# Nanobody substitutions against an EthD family reductase

Target, an EthD family reductase from Actinomycetes: MTVRTIALFSRRPGMSFAQFDDYWRETHAPLAAKVPGVVQYIQRHVVPQGDAGEPDNAFGIDGIAVLDYESAEAMEAGWASPDGQKALDDVPNFLGQHYVVVLEDYVVVPES

Starting nanobody (numbered sequentially, not by an antibody scheme): EVQLVESGGGLVQAGGSLRLSCVASGINANVDHMAWYRQPPGNERDWVATIVKRSTGYADSVKGRFTVSRDNAKNTLYLQMNSLEPEDTATYYCWDILLLIWGQGTLVTVSS

Modelled complex:
Amino acid sequence: MTVRTIALFSRRPGMSFAQFDDYWRETHAPLAAKVPGVVQYIQRHVVPQGDAGEPDNAFGIDGIAVLDYESAEAMEAGWASPDGQKALDDVPNFLGQHYVVVLEDYVVVPES
Amino acid sequence: EVQLVESGGGLVQAGGSLRLSCVASGINANVDHMAWYRQPPGNERDWVATIVKRSTGYADSVKGRFTVSRDNAKNTLYLQMNSLEPEDTATYYCWDILLLIWGQGTLVTVSS
């Protein structure tokens, strides 16, 4: 049974939002994309507000990652795999706080 | 709040062994998704080993010499280090993969 997760996170202290956003897209994404057991990986980038070019939200969220895995076992094995380790080793380079939640969807209005 | 405290570091001769411990404490603390990292003097932190539920992974430099394990009843993560080499000299940290929190570190010095 596929498992859907969401990670909500803030950038590493000392990074600008632009530096964080670029690192996540260009440096981290290719590492995370190689993790075995992932069947879908979507980065949801926070849209900056106003003239400052910074996120404007009460929770300090800089990004949201959605990852679907083949199964719970595949997720665990993927994180412990060599490619999972490379992605994990990179996390402290750009993330500060990070929260992961396992989700189950209930579709109310399907996509067209 | 979850806290992680490492112990078991010290001075050891090359070829010797040490066992490190990392105790997780706090509400809902667990050691299900954990990693060991090390920081050699004057260098960045390097990944050592990961344990996620039943899955384990190791850096190539420690495979066959180091073993990660845990005791869920004690909320304790372990790193058994055998056949130690001077290159293993570092401060060793445990890291909670989901919460992105680090312990304070325990120093291991391997003399030739």
């Amino acid at each position: 049974m596929t498992v859907r997760t969401i990670a909500l996170f803030s950038r590493r202290p000392g990074m600008s939002f632009a530096q964080f956003d670029d690192y996540w897209r260009e440096t981290h994404a290719p590492l995370a994309a190689k993790v075995p057991g992932v069947v879908q990986y979507i980065q949801r980038h926070v849209v900056p507000q106003g003239d400052a070019g910074e996120p404007d939200n009460a929770f300090g969220i800089d990004g949201i990652a959605v990852l679907d895995y083949e199964s719970a076992e595949a997720m665990e094995a993927g994180w412990a795999s060599p490619d999972g380790q490379k992605a994990l080793d990179d996390v402290p380079n750009f993330l500060g706080q990070h929260y992961v939640v396992v989700l189950e969807d209930y579709v109310v209005v399907p996509e067209s | 709040e979850v806290q992680l405290v490492e112990s078991g570091g010290g001075l050891v001769q090359a070829g010797g062994s040490l066992r490190l411990s990392c105790v997780a404490s706090g509400i809902n603390a667990n050691v299900d998704h954990m990693a060991w990292y090390r920081q050699p003097p004057g260098n960045e932190r390097d990944w050592v080993a990961t344990i996620v539920k039943r899955s384990t992974g190791y850096a190539d430099s420690v495979k066959g010499r180091f073993t990660v394990s845990r005791d869920n009843a004690k909320n304790t993560l372990y790193l058994q280090m055998n056949s130690l080499e001077p290159e293993d000299t570092a401060t060793y940290y445990c890291w909670d993969i989901l919460l992105l929190i680090w312990g304070q570190g325990t120093l291991v010095t391997v003399s030739s």

None of these binders was made or assayed, and all structures and binding effects are predictions.

## Round 1: N28G, V52I, G57A

In the starting binder, N28 in CDR1 had no stable contact with the target. In CDR2, V52 lay against target E76 and W79, and G57 grazed target A80. According to the prediction, the three substitutions together made the binder far worse at holding the target. No reliable binding pose emerged, so the loss could not be traced to any one of them. The starting design remained the running best.

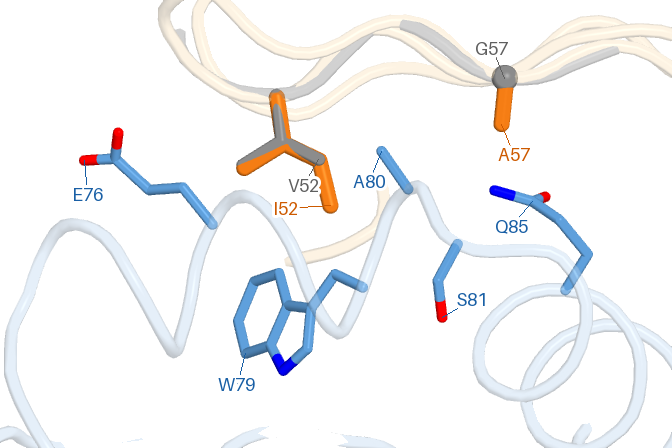
V52I and G57A overlaid on the earlier pose near target E76, W79, A80 and Q85, with old side chains gray, new ones orange and target residues blue. Dashes in these pictures mark polar contacts in a single prediction; the text counts only contacts that most of the models share.

## Round 2: V52I, S55N, L99S

V52 lay against target E76 and W79, its CDR2 neighbor S55 met target E76, and L99 in CDR3 brushed target H98. For the triple variant, the interface was predicted to bind better, and all three substitutions were carried forward.

I52 added target A80 to its contacts, N55 rested on target A77 and A80, and S99 still only brushed target H98. Binder L98 gained a backbone hydrogen bond to target H98, while binder H33 and L98 lost their packing with target W79. Fuller coverage of the helix around target A80 may have helped, but the credit could not be divided.

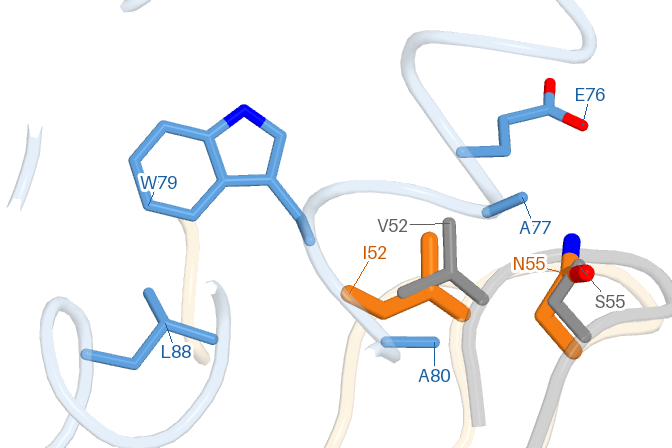
V52I and S55N beside target E76, A77, W79, A80 and L88.

## Round 3: N55G

Binder N55 rested on target A77 and A80. The binder bearing N55G was predicted to engage the target far less tightly than the running best, and no dependable pose was found. Glycine removes the side chain and frees the backbone, either of which could have unsettled CDR2. N55 stayed.

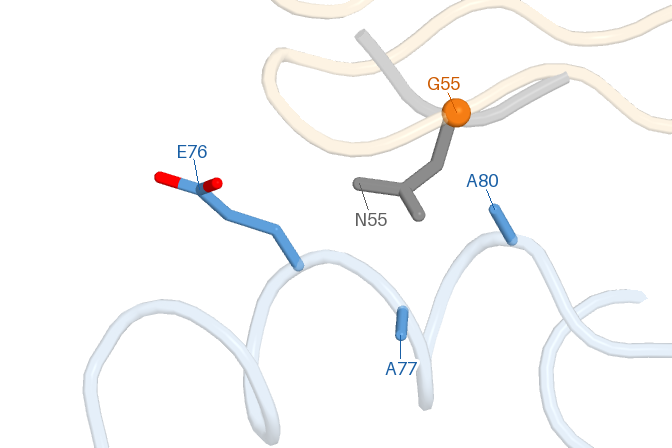
N55G overlaid on the earlier pose, with target E76, A77 and A80.

## Round 4: T50H

T50, in the binder's CDR2, formed a hydrogen bond with target Q85. The T50H change sharply decreased the predicted affinity, and the variant could not be placed with confidence. Histidine can also form hydrogen bonds, but its ring was probably too bulky for a site that suited threonine's short reach. T50 was retained.

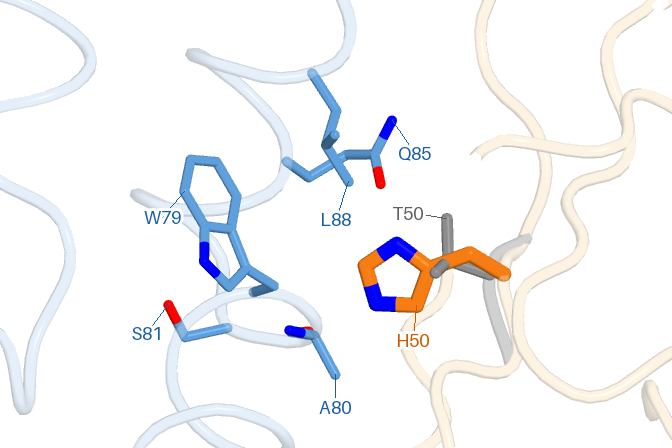
T50H overlaid on the earlier pose, among target W79, A80, S81, Q85 and L88.

## Round 5: H33Y

Since round 2, H33 in CDR1 had lacked any lasting contact with the target. H33Y yielded a tighter binder in the model and joined the running best. Y33 made only glancing contact with target M75 and E76. The longer aromatic side chain may have helped close a gap beside the helix, though such light contact hardly accounted for the gain.

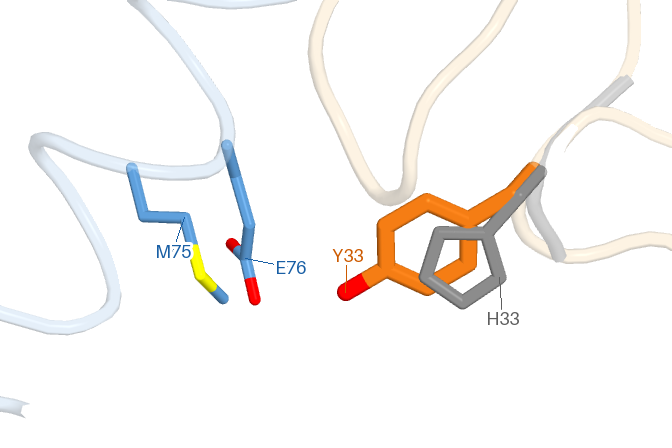
H33Y near target M75 and E76.

## Round 6: N55S

N55S restored the starting residue at the binder position that covered target A77 and A80. Its predicted effect was to reduce target engagement, so N55 was kept. S55 met target E76 instead, and the backbone hydrogen bond from binder L98 to target H98 disappeared. This isolated one substitution from round 2, suggesting that asparagine had contributed by reaching the two alanines and perhaps by influencing how the whole binder sat.

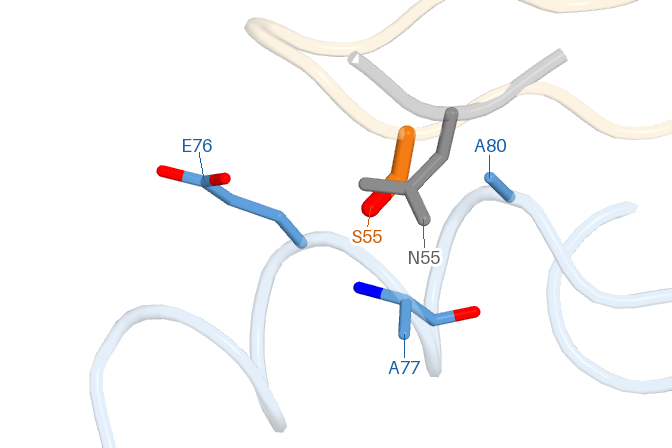
N55S beside target E76, A77 and A80.

## Round 7: Y33L

Binder Y33 skimmed target M75 and E76. According to the prediction, Y33L made the binder much worse at holding the target. L33 found no consistent partner there. Hydrophobicity alone seemed insufficient, and tyrosine's length, flat ring or hydroxyl may have mattered, possibly also for the shape of the binder's own loops. Y33 stayed.

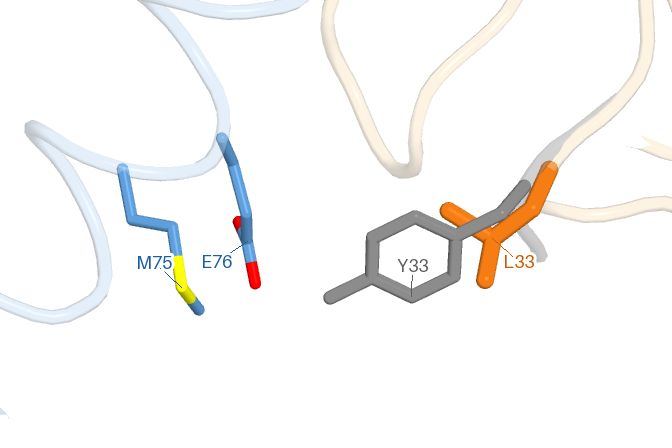
Y33L near target M75 and E76.

## Round 8: N55G

N55G again removed the side chain lying on target A77 and A80, now in a binder carrying Y33. For this variant, the modelled interface bound far worse, once more without a reliable pose. Tyrosine in CDR1 apparently could not make up for the missing CDR2 side chain, and the running best was unchanged.

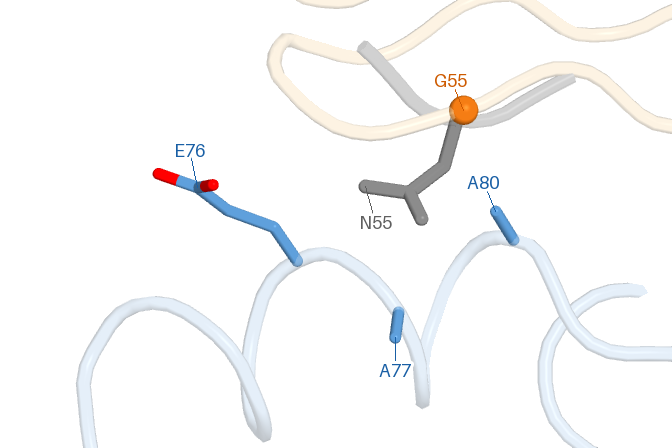
N55G in the Y33 binder, overlaid on the earlier pose by target E76, A77 and A80.

## Round 9: N55A

N55A put a methyl group in place of the binder side chain touching target A77 and A80. The resulting binder was predicted to engage the target less tightly than the running best and was set aside.

Like serine, A55 met target E76, probably being too short to cover the alanines. Elsewhere, binder Y37 gained packing with target D89, and binder L100 with target G96. Binder W95 lost target V91, and binder W102 lost target P92, suggesting a small shift across the interface.

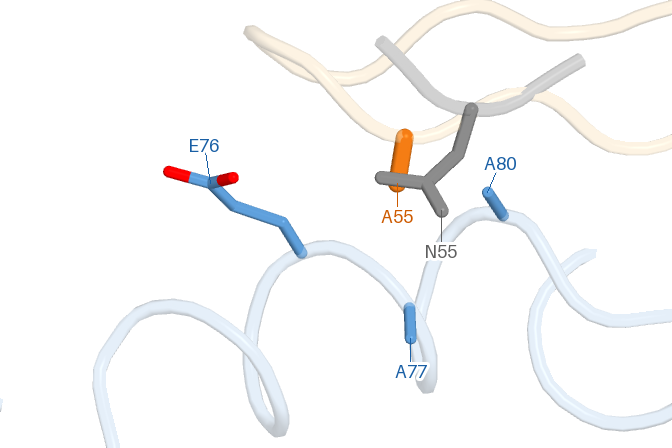
N55A beside target E76, A77 and A80.

## Round 10: N55D

N55D swapped the binder amide resting on target A77 and A80 for a carboxylate of similar shape. The change greatly decreased the computed affinity, and N55 was retained. D55 touched the same two alanines, so the contacts did not explain the loss. Charge was the likely cause: aspartate is costly to shield from water against nonpolar residues, and nearby target E76 could have repelled it.

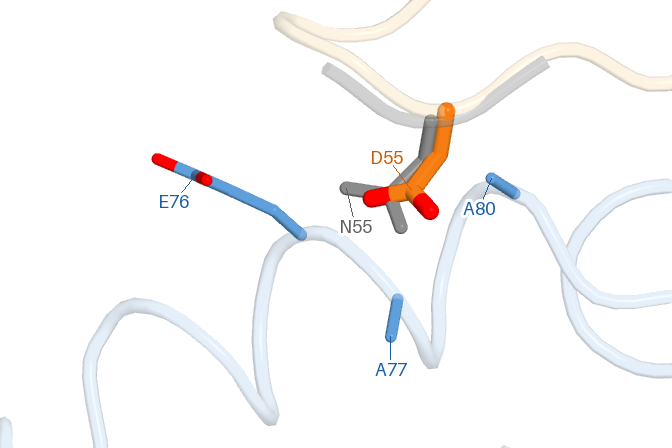
N55D with target E76, A77 and A80.

## Round 11: R54F, N55M, I97D

In the binder's CDR2, R54 grazed target E73 and N55 covered target A77 and A80, while I97 in CDR3 leaned on target L88. Applied together, the substitutions yielded a far looser binder in the prediction, with no trustworthy pose, and none was kept. Placing a charge against leucine, removing a positive charge near glutamate and lengthening residue 55 were all plausible causes that this round could not separate.

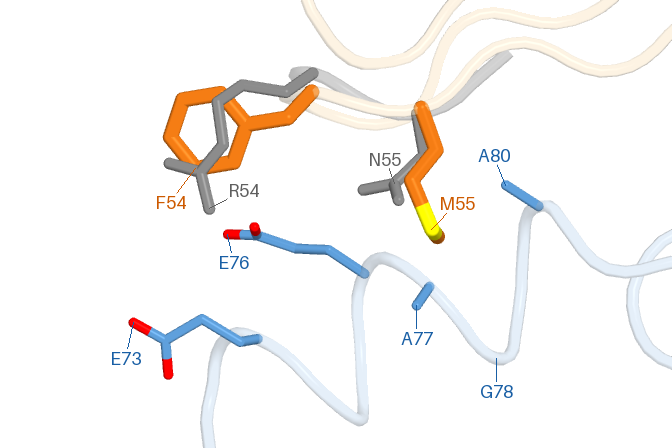
R54F and N55M overlaid on the earlier pose, near target E73, E76, A77 and A80.

## Round 12: W95P

W95, in the binder's CDR3, spanned target L88, V91 and P92. With W95P, predicted engagement was greatly reduced, and the model gave no convincing pose. Proline probably left this hydrophobic patch uncovered, and it may also have distorted the strand leading into CDR3. W95 stayed.

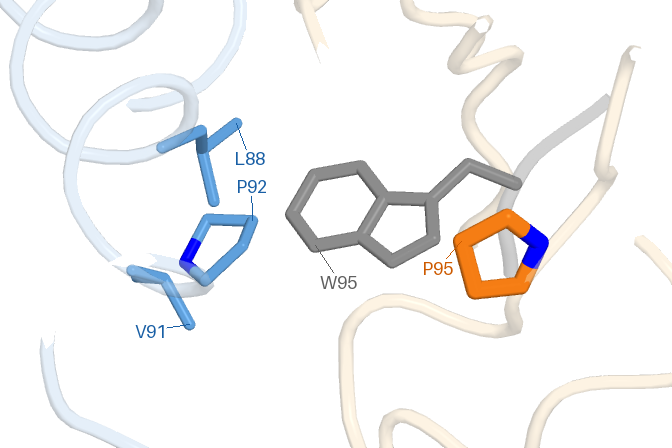
W95P with target L88, V91 and P92.

## Round 13: G57A

Binder G57 made marginal contact with target A80. According to the prediction, G57A made the binder better at holding the target, and it was carried forward. A57 still only grazed target A80, so contacts offered little explanation, although alanine may have stiffened the end of CDR2. Both G57A and V52I from round 1 had now appeared in improved designs, which cast suspicion on N28G or on that particular combination.

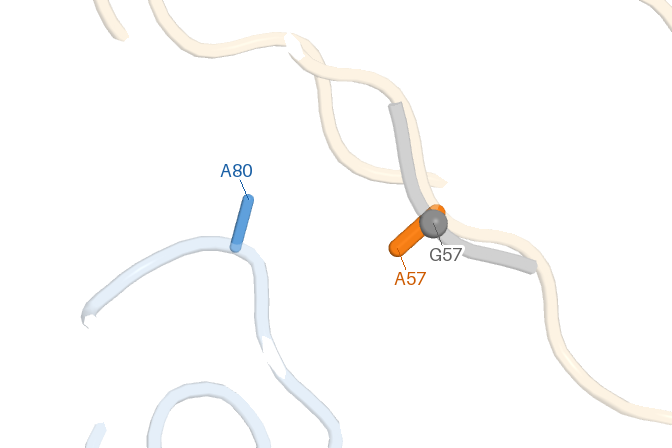
G57A next to target A80.

## Round 14: N55A

N55A again shortened the side chain on target A77 and A80, this time in the binder carrying A57. For this variant, the interface was predicted to bind far worse, so N55 remained. A55 returned to target E76, binder I52 lost target A80, and binder L98 picked up target V100. The drop was larger than in round 9, perhaps because both I52 and residue 55 had now let go of target A80.

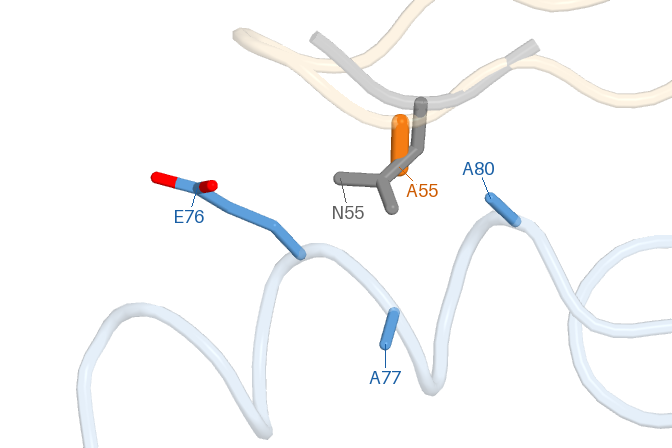
N55A in the A57 binder, beside target E76, A77 and A80.

## Round 15: W95V

W95V placed a small, branched side chain where the binder's tryptophan covered target L88, V91 and P92. This binder was expected to engage the target far less tightly than the running best and was not kept. V95 held no lasting contact, and binder L98 lost its backbone hydrogen bond to target H98 while gaining packing with target V100. Together with W95P, this suggested that the patch needed a broad side chain as well as a hydrophobic one.

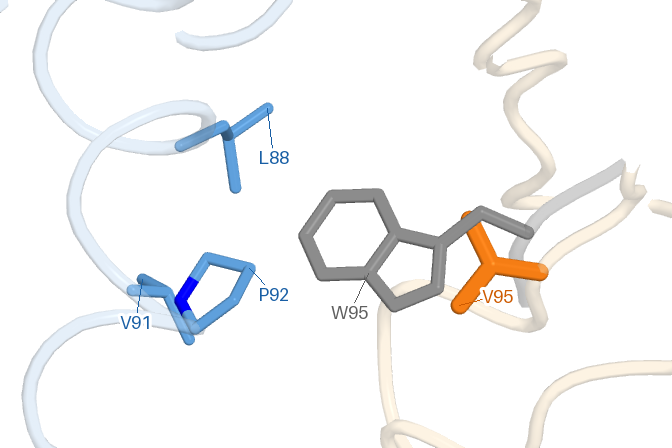
W95V with target L88, V91 and P92.

## Round 16: L98I

Binder L98 in CDR3 formed a backbone hydrogen bond with H98 on a target strand. The L98I change did not appreciably alter the predicted affinity, and the running best kept leucine. I98 made the same bond, probably because a main-chain interaction could tolerate an exchange between similar side chains.

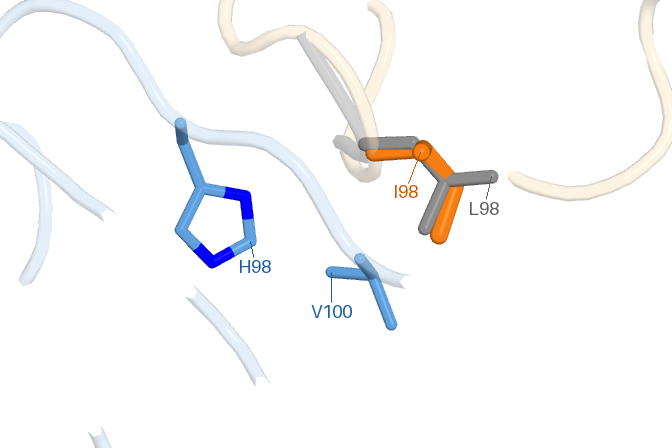
L98I near target H98 and V100.

## Final design and what the target favors

The best design came from round 13 and carried H33Y, V52I, S55N, G57A and L99S. It was predicted to bind far better than the starting nanobody, with a confidently modelled interface.

Final sequence: EVQLVESGGGLVQAGGSLRLSCVASGINANVDYMAWYRQPPGNERDWVATIIKRNTAYADSVKGRFTVSRDNAKNTLYLQMNSLEPEDTATYYCWDILSLIWGQGTLVTVSS

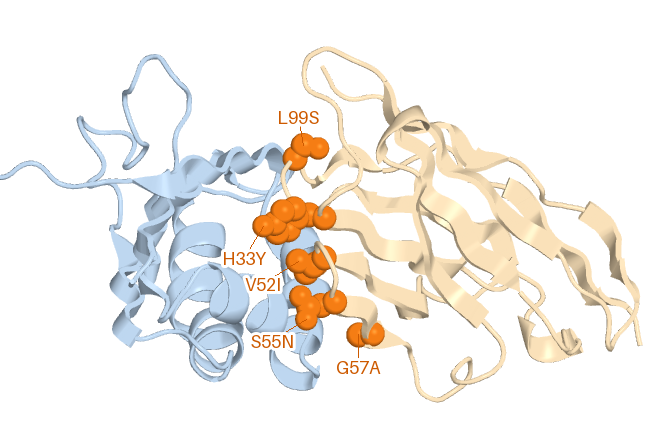
The final complex, with the target pale blue, the binder pale orange and side chains differing from the start as orange spheres.

The predictions favored a broad aromatic, binder W95, over target L88, V91 and P92. Around it, binder I97 met target L88, binder W102 met target P92, and binder L100 met target V91, L95 and H98. Leucine and isoleucine served about equally at binder position 98, whose backbone bonded to target H98.

Along the target helix from E76 to A80, the favored design used hydrophobic I52, with K53 against target E76 and the neutral amide of N55 over target A77 and A80. Binder Y33 and A57 helped despite making little contact. On the polar side, binder T50 and W47 hydrogen-bonded to target Q85, and binder Y37 to target D89, though only T50 among these was varied.

The predictions argued against shrinking W95, placing histidine at 50 or leucine at 33, and replacing N55 with a smaller or negatively charged residue.